The target was a DUF3630 family protein from Thalassotalea euphylliae.

Target sequence: MQQLTPSSSLAISAVWQRDDHLDIRFDGEFDEEDFTPLTQRVLDRLDNARVLENIPGADRHNVRFSLQLAGQNGYFVLNFEVYSQSCWLAAESDSELLILTELHHLLSGGT

Starting antibody Fv, numbered sequentially along each chain: VH: EVQLVESGGGLVQPGGSLRLSCAASEFTVSDNEMSWVRQAPGKGLEWVSVIDPNDYIAYADSVKGRFTISRDSSKNTLYLQMNSLRAEDTAVYYCARGDYDMGFDYWGQGTLVTVSS VL: DIQMTQPPSPLFASVGDRVTITCRASQSVKKNLAWYQQKPGKAPKLLIYKASNLHSGVPSRFSGSGSETEFTLTISSLQPDDFATYYCQQYFYIPTTFGQGTKVEIK

Here is the predicted structure of the unmutated complex.
């Protein structure tokens, strides 16, 4: 039985911008114990973030967070799904969609 | 100078209701993140609730379902409607202004709520 | 909820002492940590925000350091006005949470 990489070592390996969300890929598989440290890893790339709500689950986890950019608050949900090994960052409204390109830059290591 | 003035505290029986007010001067309540923070006699600080300019609202678990935060922009005033009061709600209630950078940079003087038979 | 732990009260000190108060978070709160001073019968007063930034009007003898889970408030030379209770607060997560407080008392 091969043990997966410890959650503290998983890193963002790719980010793809879609119409209303960002798809995020890690360099290994994650499970429910990774939700908190991976949330921290994603938010470490973002400036001035705050976690508003964690909705824990066995196979799916949603983290509502806010960013303060240029004096305005934007609201987003970071989503994890274990079955599909999916992670995506979705805007809550059309006004947040305007800043997804900047978030894509930040998450791809452009700072 | 920025000022926050709470009012509406008093003595109330368990199960009763009170509405607290926090009047602000020198800044606009609806443009700022505003919170209620309470302190039981001889105890530490406990955050109660927040409302931000985008109508994000959250409550401490201990008050969720019983307390309602709101504001009235025409009166530049923050409110806390407290229902189904319990003895453990006895505290000085502060309103406070905060943001992502600074925590709570301005506090009112507090208003005492006593829940007792 | 994020638990914030401070040393037990009281912390005894004399005027002129270097005083340090630690604050530990149960999970990383980044640098989103504030320190408050409170005197009896008064509202808390913001001292330090974002772990290390001195709030306007606060004497330079106060300083803060740390990040993630471990934070320190330092008073470089305690003055008579500094006998008070000190609270840390994390504001990275909602609900925002405070430490239980550390009262600095005269030795």
């Amino acid at each position: 039985m091969q043990q997966l990489t410890p959650s503290s070592s998983l890193a963002i390996s790719a980010v793809w911008q879609r119409d209303d969300h960002l798809d995020i890929r890690f360099d290994g598989e994650f499970d429910e114990e990774d939700f908190t440290p991976l949330t921290q890893r994603v938010l470490d790339r973002l400036d001035n973030a705050r976690v508003l709500e964690n909705i824990p689950g066995a196979d799916r986890h949603n983290v509502r967070f806010s960013l303060q950019l240029a004096g305005q608050n934007g609201y987003f949900v970071l989503n994890f799904e274990v079955y599909s090994q999916s992670c995506w960052l979705a805007a809550e409204s059309d006004s947040e969609l305007l800043i997804l390109t900047e978030l894509h830059h930040l998450l791809s290591g452009g700072t | 100078e920025v000022q926050l003035v709470e009012s509406g505290g008093g003595l109330v029986q368990p199960g009763g209701s009170l509405r607290l007010s926090c009047a602000a001067s020198e800044f606009t309540v609806s443009d700022n993140e505003m919170s209620w923070v309470r302190q039981a006699p001889g105890k530490g600080l406990e955050w109660v609730s927040v409302i931000d300019p985008n109508d994000y609202i959250a409550y401490a678990d201990s008050v969720k379902g019983r307390f309602t935060i709101s504001r009235d922009s025409s009166k530049n005033t923050l409110y806390l409607q407290m229902n189904s009061l319990r003895a453990e709600d006895t505290a000085v209630y502060y309103c406070a202004r905060g943001d992502y950078d600074m925590g709570f940079d301005y506090w009112g003087q507090g208003t005492l709520v006593t829940v007792s038979s | 909820d994020i638990q914030m732990t401070q040393p037990p009260s009281p912390l005894f000190a004399s005027v002129g002492d270097r005083v340090t108060i630690t604050c530990r978070a149960s999970q990383s709160v980044k640098k989103n940590l504030a320190w408050y001073q409170q005197k009896p019968g008064k509202a808390p007063k913001l001292l330090i925000y974002k772990a290390s930034n001195l709030h306007s009007g606060v004497p330079s003898r106060f300083s803060g350091s740390g990040s993630e889970t471990e934070f320190t408030l330092t008073i470089s030379s305690l003055q008579p006005d500094d006998f008070a209770t000190y609270y840390c607060q994390q504001y990275f997560y909602i609900p925002t949470t405070f430490g239980q407080g550390t009262k600095v008392e005269i030795k």

All structures and binding outcomes described here were predicted by computation, and none was measured.

## Mutant 1: heavy-chain N32Y

The first substitution, N32Y, replaced a CDR-H1 asparagine that had no lasting contact with the target. Predicted affinity fell relative to the starting design. The tyrosine found no steady partner either, although the backbone of light-chain Tyr91 gained a hydrogen bond to target Arg50. These contacts did not explain the decline.

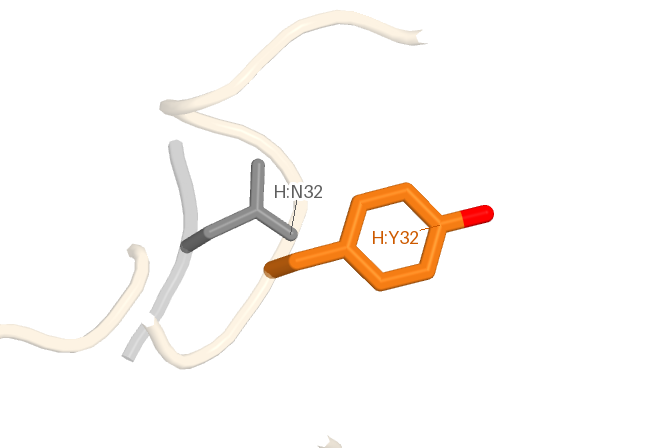
Heavy-chain N32Y, with the old side chain gray and the new one orange; target residues, blue in the close-ups, are too distant to appear here. Each close-up shows one of several predicted models, with close polar atoms joined by dashes; the description keeps to bonds found in a majority of the models.

## Mutant 2: light-chain F92I and I94L

In CDR-L3, Phe92 lay against target Leu43, Ala49, Arg50 and Val51, while Ile94 touched target Leu52. Each also formed a backbone-to-backbone hydrogen bond with target Val51. With F92I and I94L together, the modelled interaction got weaker.

The backbone pairing survived, and Leu94 touched target Arg50 as well as Leu52, but Ile92 reproduced none of the ring's packing. That loss was a plausible cause, though neither substitution was tested alone.

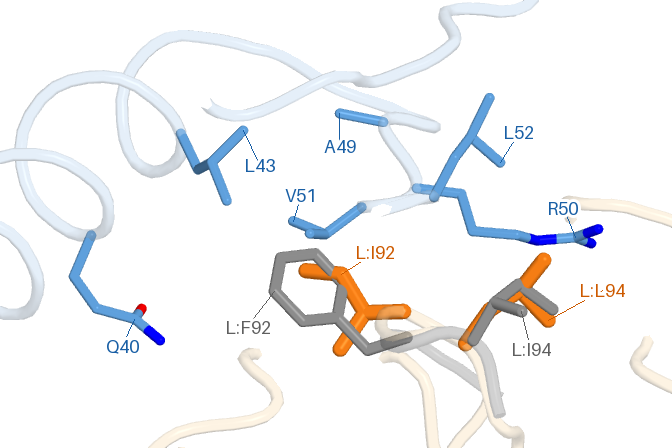
Light-chain F92I and I94L beside target Leu43 and Ala49 through Leu52.

## Mutant 3: heavy-chain N54G

N54G removed a CDR-H2 side chain that rested on target Tyr75 and hydrogen-bonded to it. Predicted affinity rose, and this mutant became the current lead.

Gly54 only grazed target Asn73 and Tyr75, so added contact at this position was an unlikely explanation. Glycine tolerates backbone angles that other residues resist, and it may have let the loop settle more comfortably against the target.

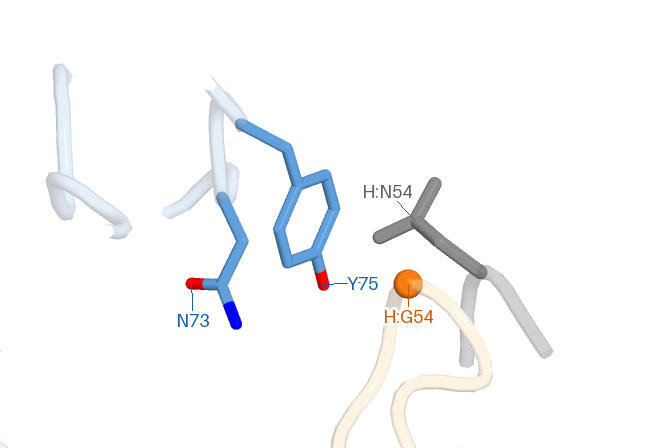
Heavy-chain N54G near target Asn73 and Tyr75.

## Mutant 4: light-chain K30Q and N32F

K30Q and N32F both altered CDR-L1. Lys30 had leaned on target Gln40 and formed a salt bridge with target Asp44, whereas Asn32 had scarcely reached target Ala49. The pair strengthened the modelled interaction and joined heavy-chain N54G in the current lead.

Gln30 hydrogen-bonded to the backbone and side chain of target Gln40 and lay against Asp44. Phe32 covered target Asn48, and light-chain Phe92 gained contact with target Ala49. A well-placed amide and extra aromatic packing may have outweighed the lost salt bridge, but their contributions could not be separated.

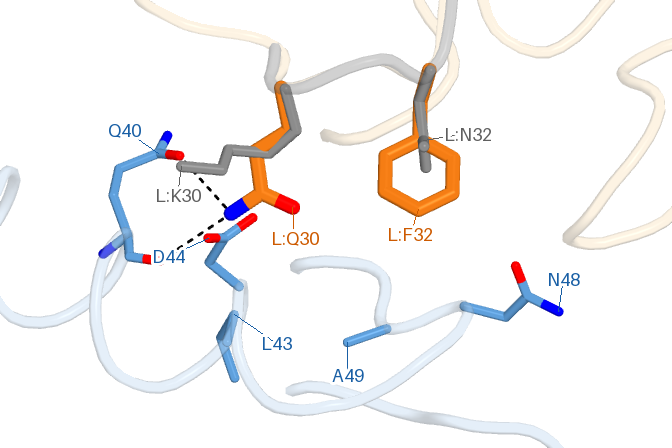
Light-chain K30Q and N32F with target Gln40, Asp44, Asn48 and Ala49.

## Mutant 5: light-chain I94R

I94R put a long, charged side chain in place of the isoleucine that packed against target Arg50 and Leu52 and paired with the backbone of Val51. Predicted affinity fell sharply, and no reliable model of the complex emerged. An arginine here would probably have fitted the leucine poorly while bringing positive charge close to target Arg50.

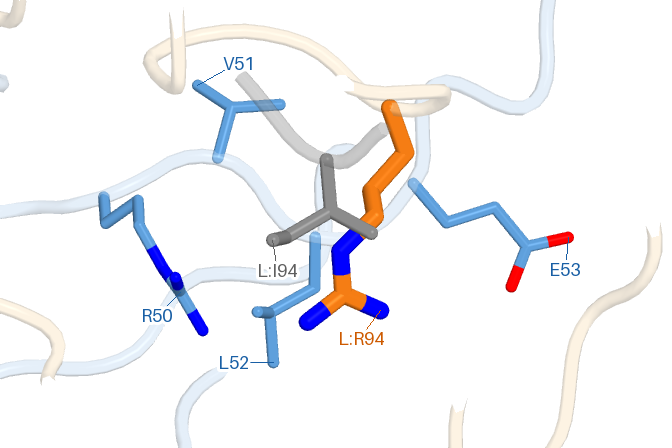
Light-chain I94R beside target Arg50, Val51, Leu52 and Glu53.

## Mutant 6: light-chain F92Y

F92Y added a hydroxyl to the ring that, in the current lead, nestled among target Gln40, Leu43, Ala49 and Val51. The result was a weaker modelled interaction.

Tyr92 kept its packing and backbone bond with target Val51 but lost the other contacts, and light-chain Gln30 lost its hydrogen bond to the target Gln40 side chain. This largely nonpolar niche seemed to accommodate the hydroxyl poorly.

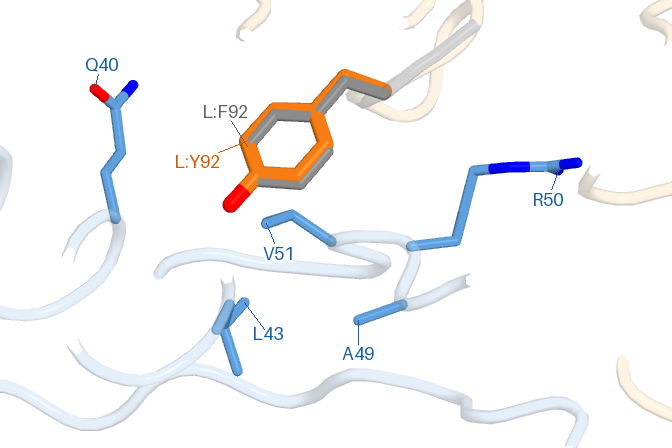
Light-chain F92Y among target Gln40, Leu43, Ala49 and Val51.

## Mutant 7: heavy-chain D101V and light-chain Q30R

D101V changed a CDR-H3 aspartate that merely brushed target Asn48. Q30R replaced the glutamine that bonded to target Gln40 and touched Asp44. Together they lowered predicted affinity.

Val101 stayed peripheral. Arg30 formed a salt bridge with target Asp44 but gave up the glutamine's hydrogen bonds. Light-chain Ser28 gained a bond to target Gln40, while light-chain Phe92 lost target Ala49. The contact changes pointed toward position 30, without excluding an effect of the valine.

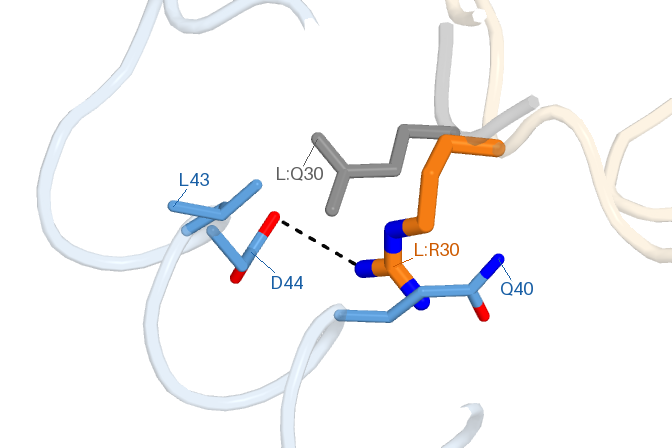
Light-chain Q30R near target Gln40, Leu43 and Asp44.

## Mutant 8: light-chain Q30R

Here Q30R alone replaced the glutamine bonded to target Gln40. Predicted affinity again dropped below that of the current lead.

Arg30 touched target Gln40 and formed the Asp44 salt bridge. Light-chain Ser28 gained a bond to target Gln40, and heavy-chain Tyr100 reached target Ala49, but light-chain Phe32 and Phe92 lost their packing on target Asn48 and Ala49, respectively. An exposed salt bridge competes with water, and this one apparently failed to repay the lost hydrogen bonds and aromatic contacts.

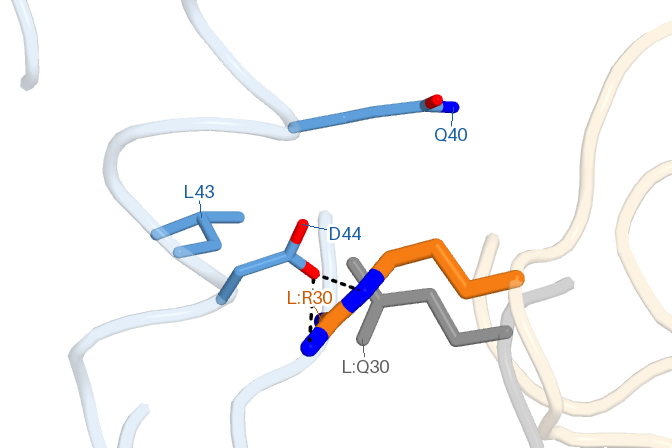
Light-chain Q30R alone, with target Gln40, Leu43 and Asp44.

## Mutant 9: heavy-chain N32Y

N32Y was next made in the current lead, where Asn32 still had no steady target partner. Predicted affinity stayed about the same, and the substitution was not retained. Tyr32 remained out of contact, although heavy-chain Tyr100 gained a hydrogen bond to target Asn73. The penalty seen in the starting design did not recur, for reasons the contacts left unclear.

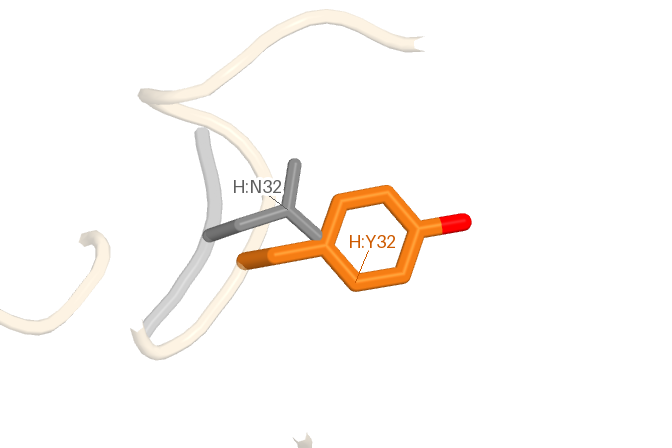
Heavy-chain N32Y, with no target residue near enough to be drawn.

## Mutant 10: heavy-chain E33Y and light-chain K50Y

E33Y replaced the CDR-H1 glutamate that formed a salt bridge with target Arg50, and K50Y replaced the CDR-L2 lysine that hydrogen-bonded to target Asn48. The modelled interaction became much weaker, and the antibody could not be placed with confidence. Losing the countercharge to target Arg50 was a likely cost, but the lost lysine or the bulk of either ring could also have mattered.

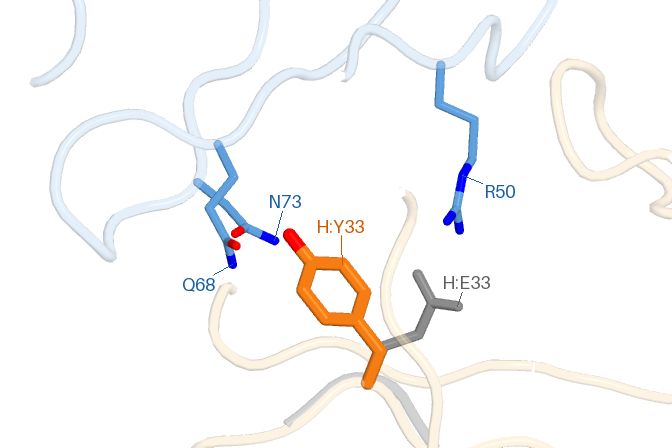
Heavy-chain E33Y laid onto the earlier design's pose, near target Arg50, Gln68 and Asn73.

## Mutant 11: heavy-chain D101V and light-chain F92Y

D101V, at the fringe of target Asn48, was combined with F92Y, at the ring contacting target Gln40, Leu43, Ala49 and Val51. A large fall in predicted affinity followed.

Val101 remained marginal, and Tyr92 retained only target Gln40 and Val51. Light-chain Gln30 lost its bond to the target Gln40 side chain, heavy-chain Tyr56 lost target Arg64, and light-chain Ile94 lost target Arg50. The fall exceeded that of F92Y alone, suggesting an indirect cost of the valine in this combination.

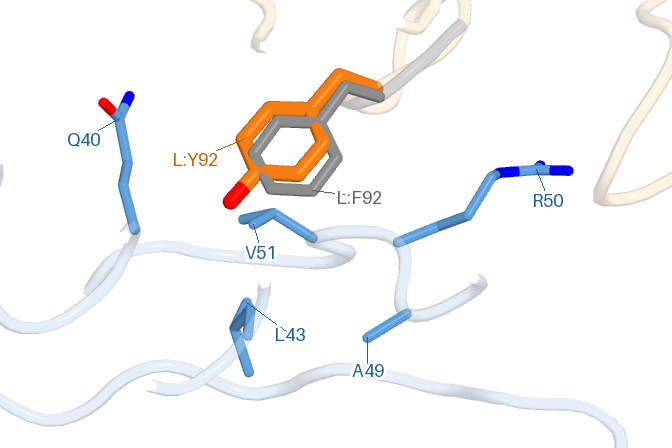
Light-chain F92Y with target Gln40, Leu43, Ala49 and Val51.

## Mutant 12: light-chain Q30K and F92G

Q30K restored the original lysine in place of the glutamine bonded to target Gln40, while F92G removed the ring seated against target Leu43, Ala49 and Val51. Predicted affinity plunged, leaving no trustworthy bound arrangement. Lysine had been compatible with a modelled complex earlier, so the emptied hydrophobic niche was the likelier cause, though the glycine was not tested alone.

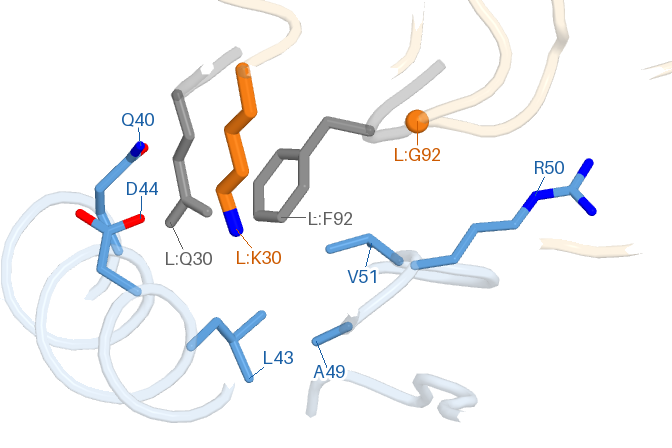
Light-chain Q30K and F92G near target Gln40, Leu43, Asp44, Ala49 and Val51.

## Mutant 13: light-chain Q30R and F92Y

Q30R and F92Y together altered the amide bonded to target Gln40 and the ring packed against target Gln40, Leu43, Ala49 and Val51. The modelled interaction weakened.

Arg30 formed a salt bridge with target Asp44 and bonded to the backbones of target Leu43 and Asp47. Light-chain Lys31 also paired with target Asp47. Around target Gln40, light-chain Glu68 and the Ser28 side chain gained hydrogen bonds, while Tyr93 and the Ser28 backbone lost theirs. Tyr92 held only target Val51. The new polar network apparently could not replace the original fit.

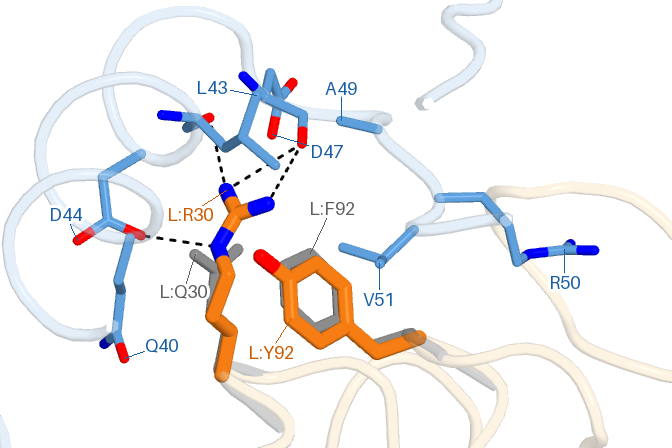
Light-chain Q30R and F92Y with target Gln40, Leu43, Asp44, Asp47 and Val51.

## Mutant 14: heavy-chain Y56F and light-chain F92Y

Tyr56 of CDR-H2 hydrogen-bonded to the backbone of target Leu52 and lay against Leu52, Arg64 and Tyr75. Y56F removed its hydroxyl, while F92Y added one to the ring beside target Leu43 and Ala49. Predicted affinity fell steeply.

Phe56 preserved the packing but could not make the hydrogen bond. Tyr92 again kept only target Val51, and light-chain Gln30 lost its bond to the target Gln40 side chain. Because the decline exceeded that of F92Y alone, the Tyr56 hydroxyl probably contributed, at least in this background.

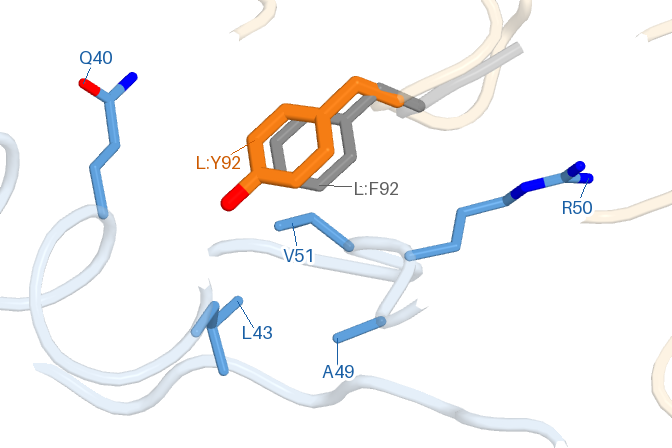
Light-chain F92Y beside target Leu43, Ala49, Arg50 and Val51.

## Mutant 15: light-chain L33V and F92Y

L33V shortened a CDR-L1 residue with no stable target contact, and F92Y again modified the ring among target Gln40, Leu43, Ala49 and Val51. This combination made the modelled interaction far weaker.

Val33 did not engage the target, and the lost contacts matched those of F92Y alone, leaving the larger decline unexplained. Position 33 usually points into the antibody core, so a smaller residue may have supported the loop less well.

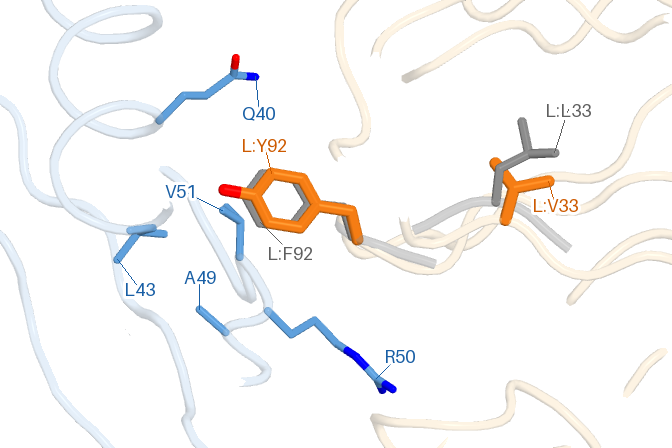
Light-chain L33V and F92Y, with target Gln40, Leu43, Ala49 and Val51.

## Mutant 16: heavy-chain D52E and light-chain Y91F

D52E lengthened the CDR-H2 aspartate that hydrogen-bonded to target Asn73 and Tyr75. Y91F removed the hydroxyl from a CDR-L3 residue whose backbone bonded to target Arg50. Predicted affinity was essentially unchanged, and the current lead stood.

Glu52 kept the bond to target Tyr75 and exchanged Asn73 for a salt bridge with Arg50, perhaps an even trade. Phe91 preserved the backbone bond, which needed no hydroxyl.

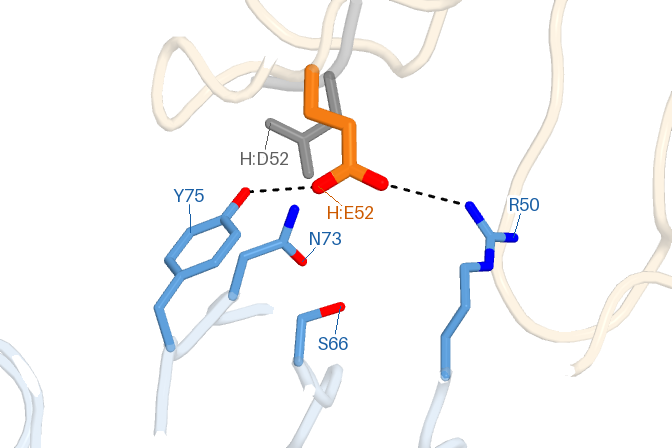
Heavy-chain D52E near target Arg50, Ser66, Asn73 and Tyr75.

## Mutant 17: light-chain Q30N

Q30N shortened by one carbon the amide side chain that bonded to target Gln40 and rested on Asp44. Down went the predicted affinity.

Asn30 hydrogen-bonded to target Asp44 instead of Gln40. Heavy-chain Tyr56 also lost contact with target Arg64, and light-chain Phe92 with target Ala49. Taken with the arginine mutants, this suggested that the site favored both glutamine's amide and its reach.

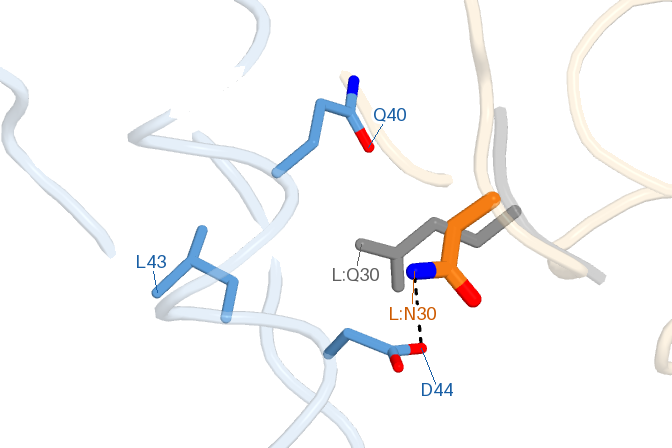
Light-chain Q30N beside target Gln40, Leu43 and Asp44.

## Mutant 18: heavy-chain G54K and Y56R

G54K replaced the glycine whose backbone, in the current lead, bonded to target Tyr75. Y56R replaced the tyrosine that engaged target Leu52, Arg64 and Tyr75. The modelled interaction weakened greatly, and no dependable complex was obtained. Lost loop freedom, lost aromatic packing and added positive charge near target Arg64 were all plausible causes.

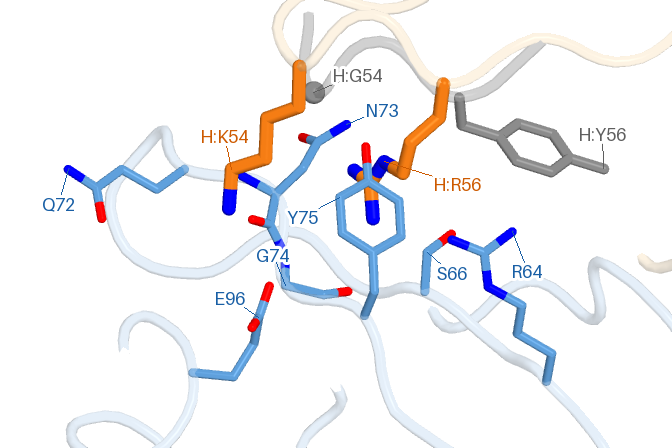
Heavy-chain G54K and Y56R laid onto the earlier design's pose, near target Arg64, Asn73, Tyr75 and Glu96.

## What the predictions favored

The best design was mutant 4, carrying heavy-chain N54G and light-chain K30Q and N32F. Its predicted affinity was far higher than that of the starting design, and its interface was modelled with moderate confidence.

Final sequence: VH: EVQLVESGGGLVQPGGSLRLSCAASEFTVSDNEMSWVRQAPGKGLEWVSVIDPGDYIAYADSVKGRFTISRDSSKNTLYLQMNSLRAEDTAVYYCARGDYDMGFDYWGQGTLVTVSS VL: DIQMTQPPSPLFASVGDRVTITCRASQSVQKFLAWYQQKPGKAPKLLIYKASNLHSGVPSRFSGSGSETEFTLTISSLQPDDFATYYCQQYFYIPTTFGQGTKVEIK

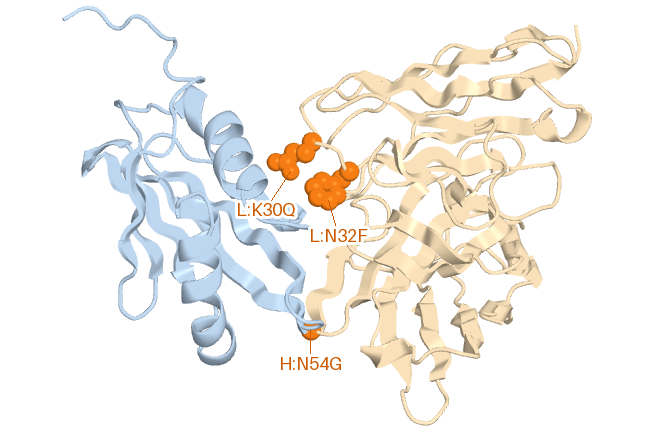
The final complex, with the target pale blue, the antibody pale orange and the side chains that differ from the start as orange spheres.

On the light chain, the predictions favored backbone pairing of positions 92 and 94 with target Val51, with phenylalanine at 92 against target Leu43 and Ala49 and a nonpolar residue at 94 against target Leu52. They favored glutamine at 30, joining Ser28 and Tyr93 around target Gln40. Phe32, introduced alongside that glutamine, shared target Asn48 with light-chain Lys50.

On the heavy chain, they favored glycine at 54 and tyrosine at 56, whose ring and hydroxyl both engaged the target. An acidic residue at 52 bonded to target Tyr75, and Glu33 balanced target Arg50, though neither was varied alone. Tyr100, never substituted, lay across target Asn48, Arg50, Ser66 and Leu67.

The changes to avoid, according to these models, were tyrosine or a smaller side chain at light-chain 92, arginine or asparagine at light-chain 30, and added positive charge near target Arg50 or Arg64. Close packing and well-placed hydrogen bonds generally served predicted affinity better than additional salt bridges.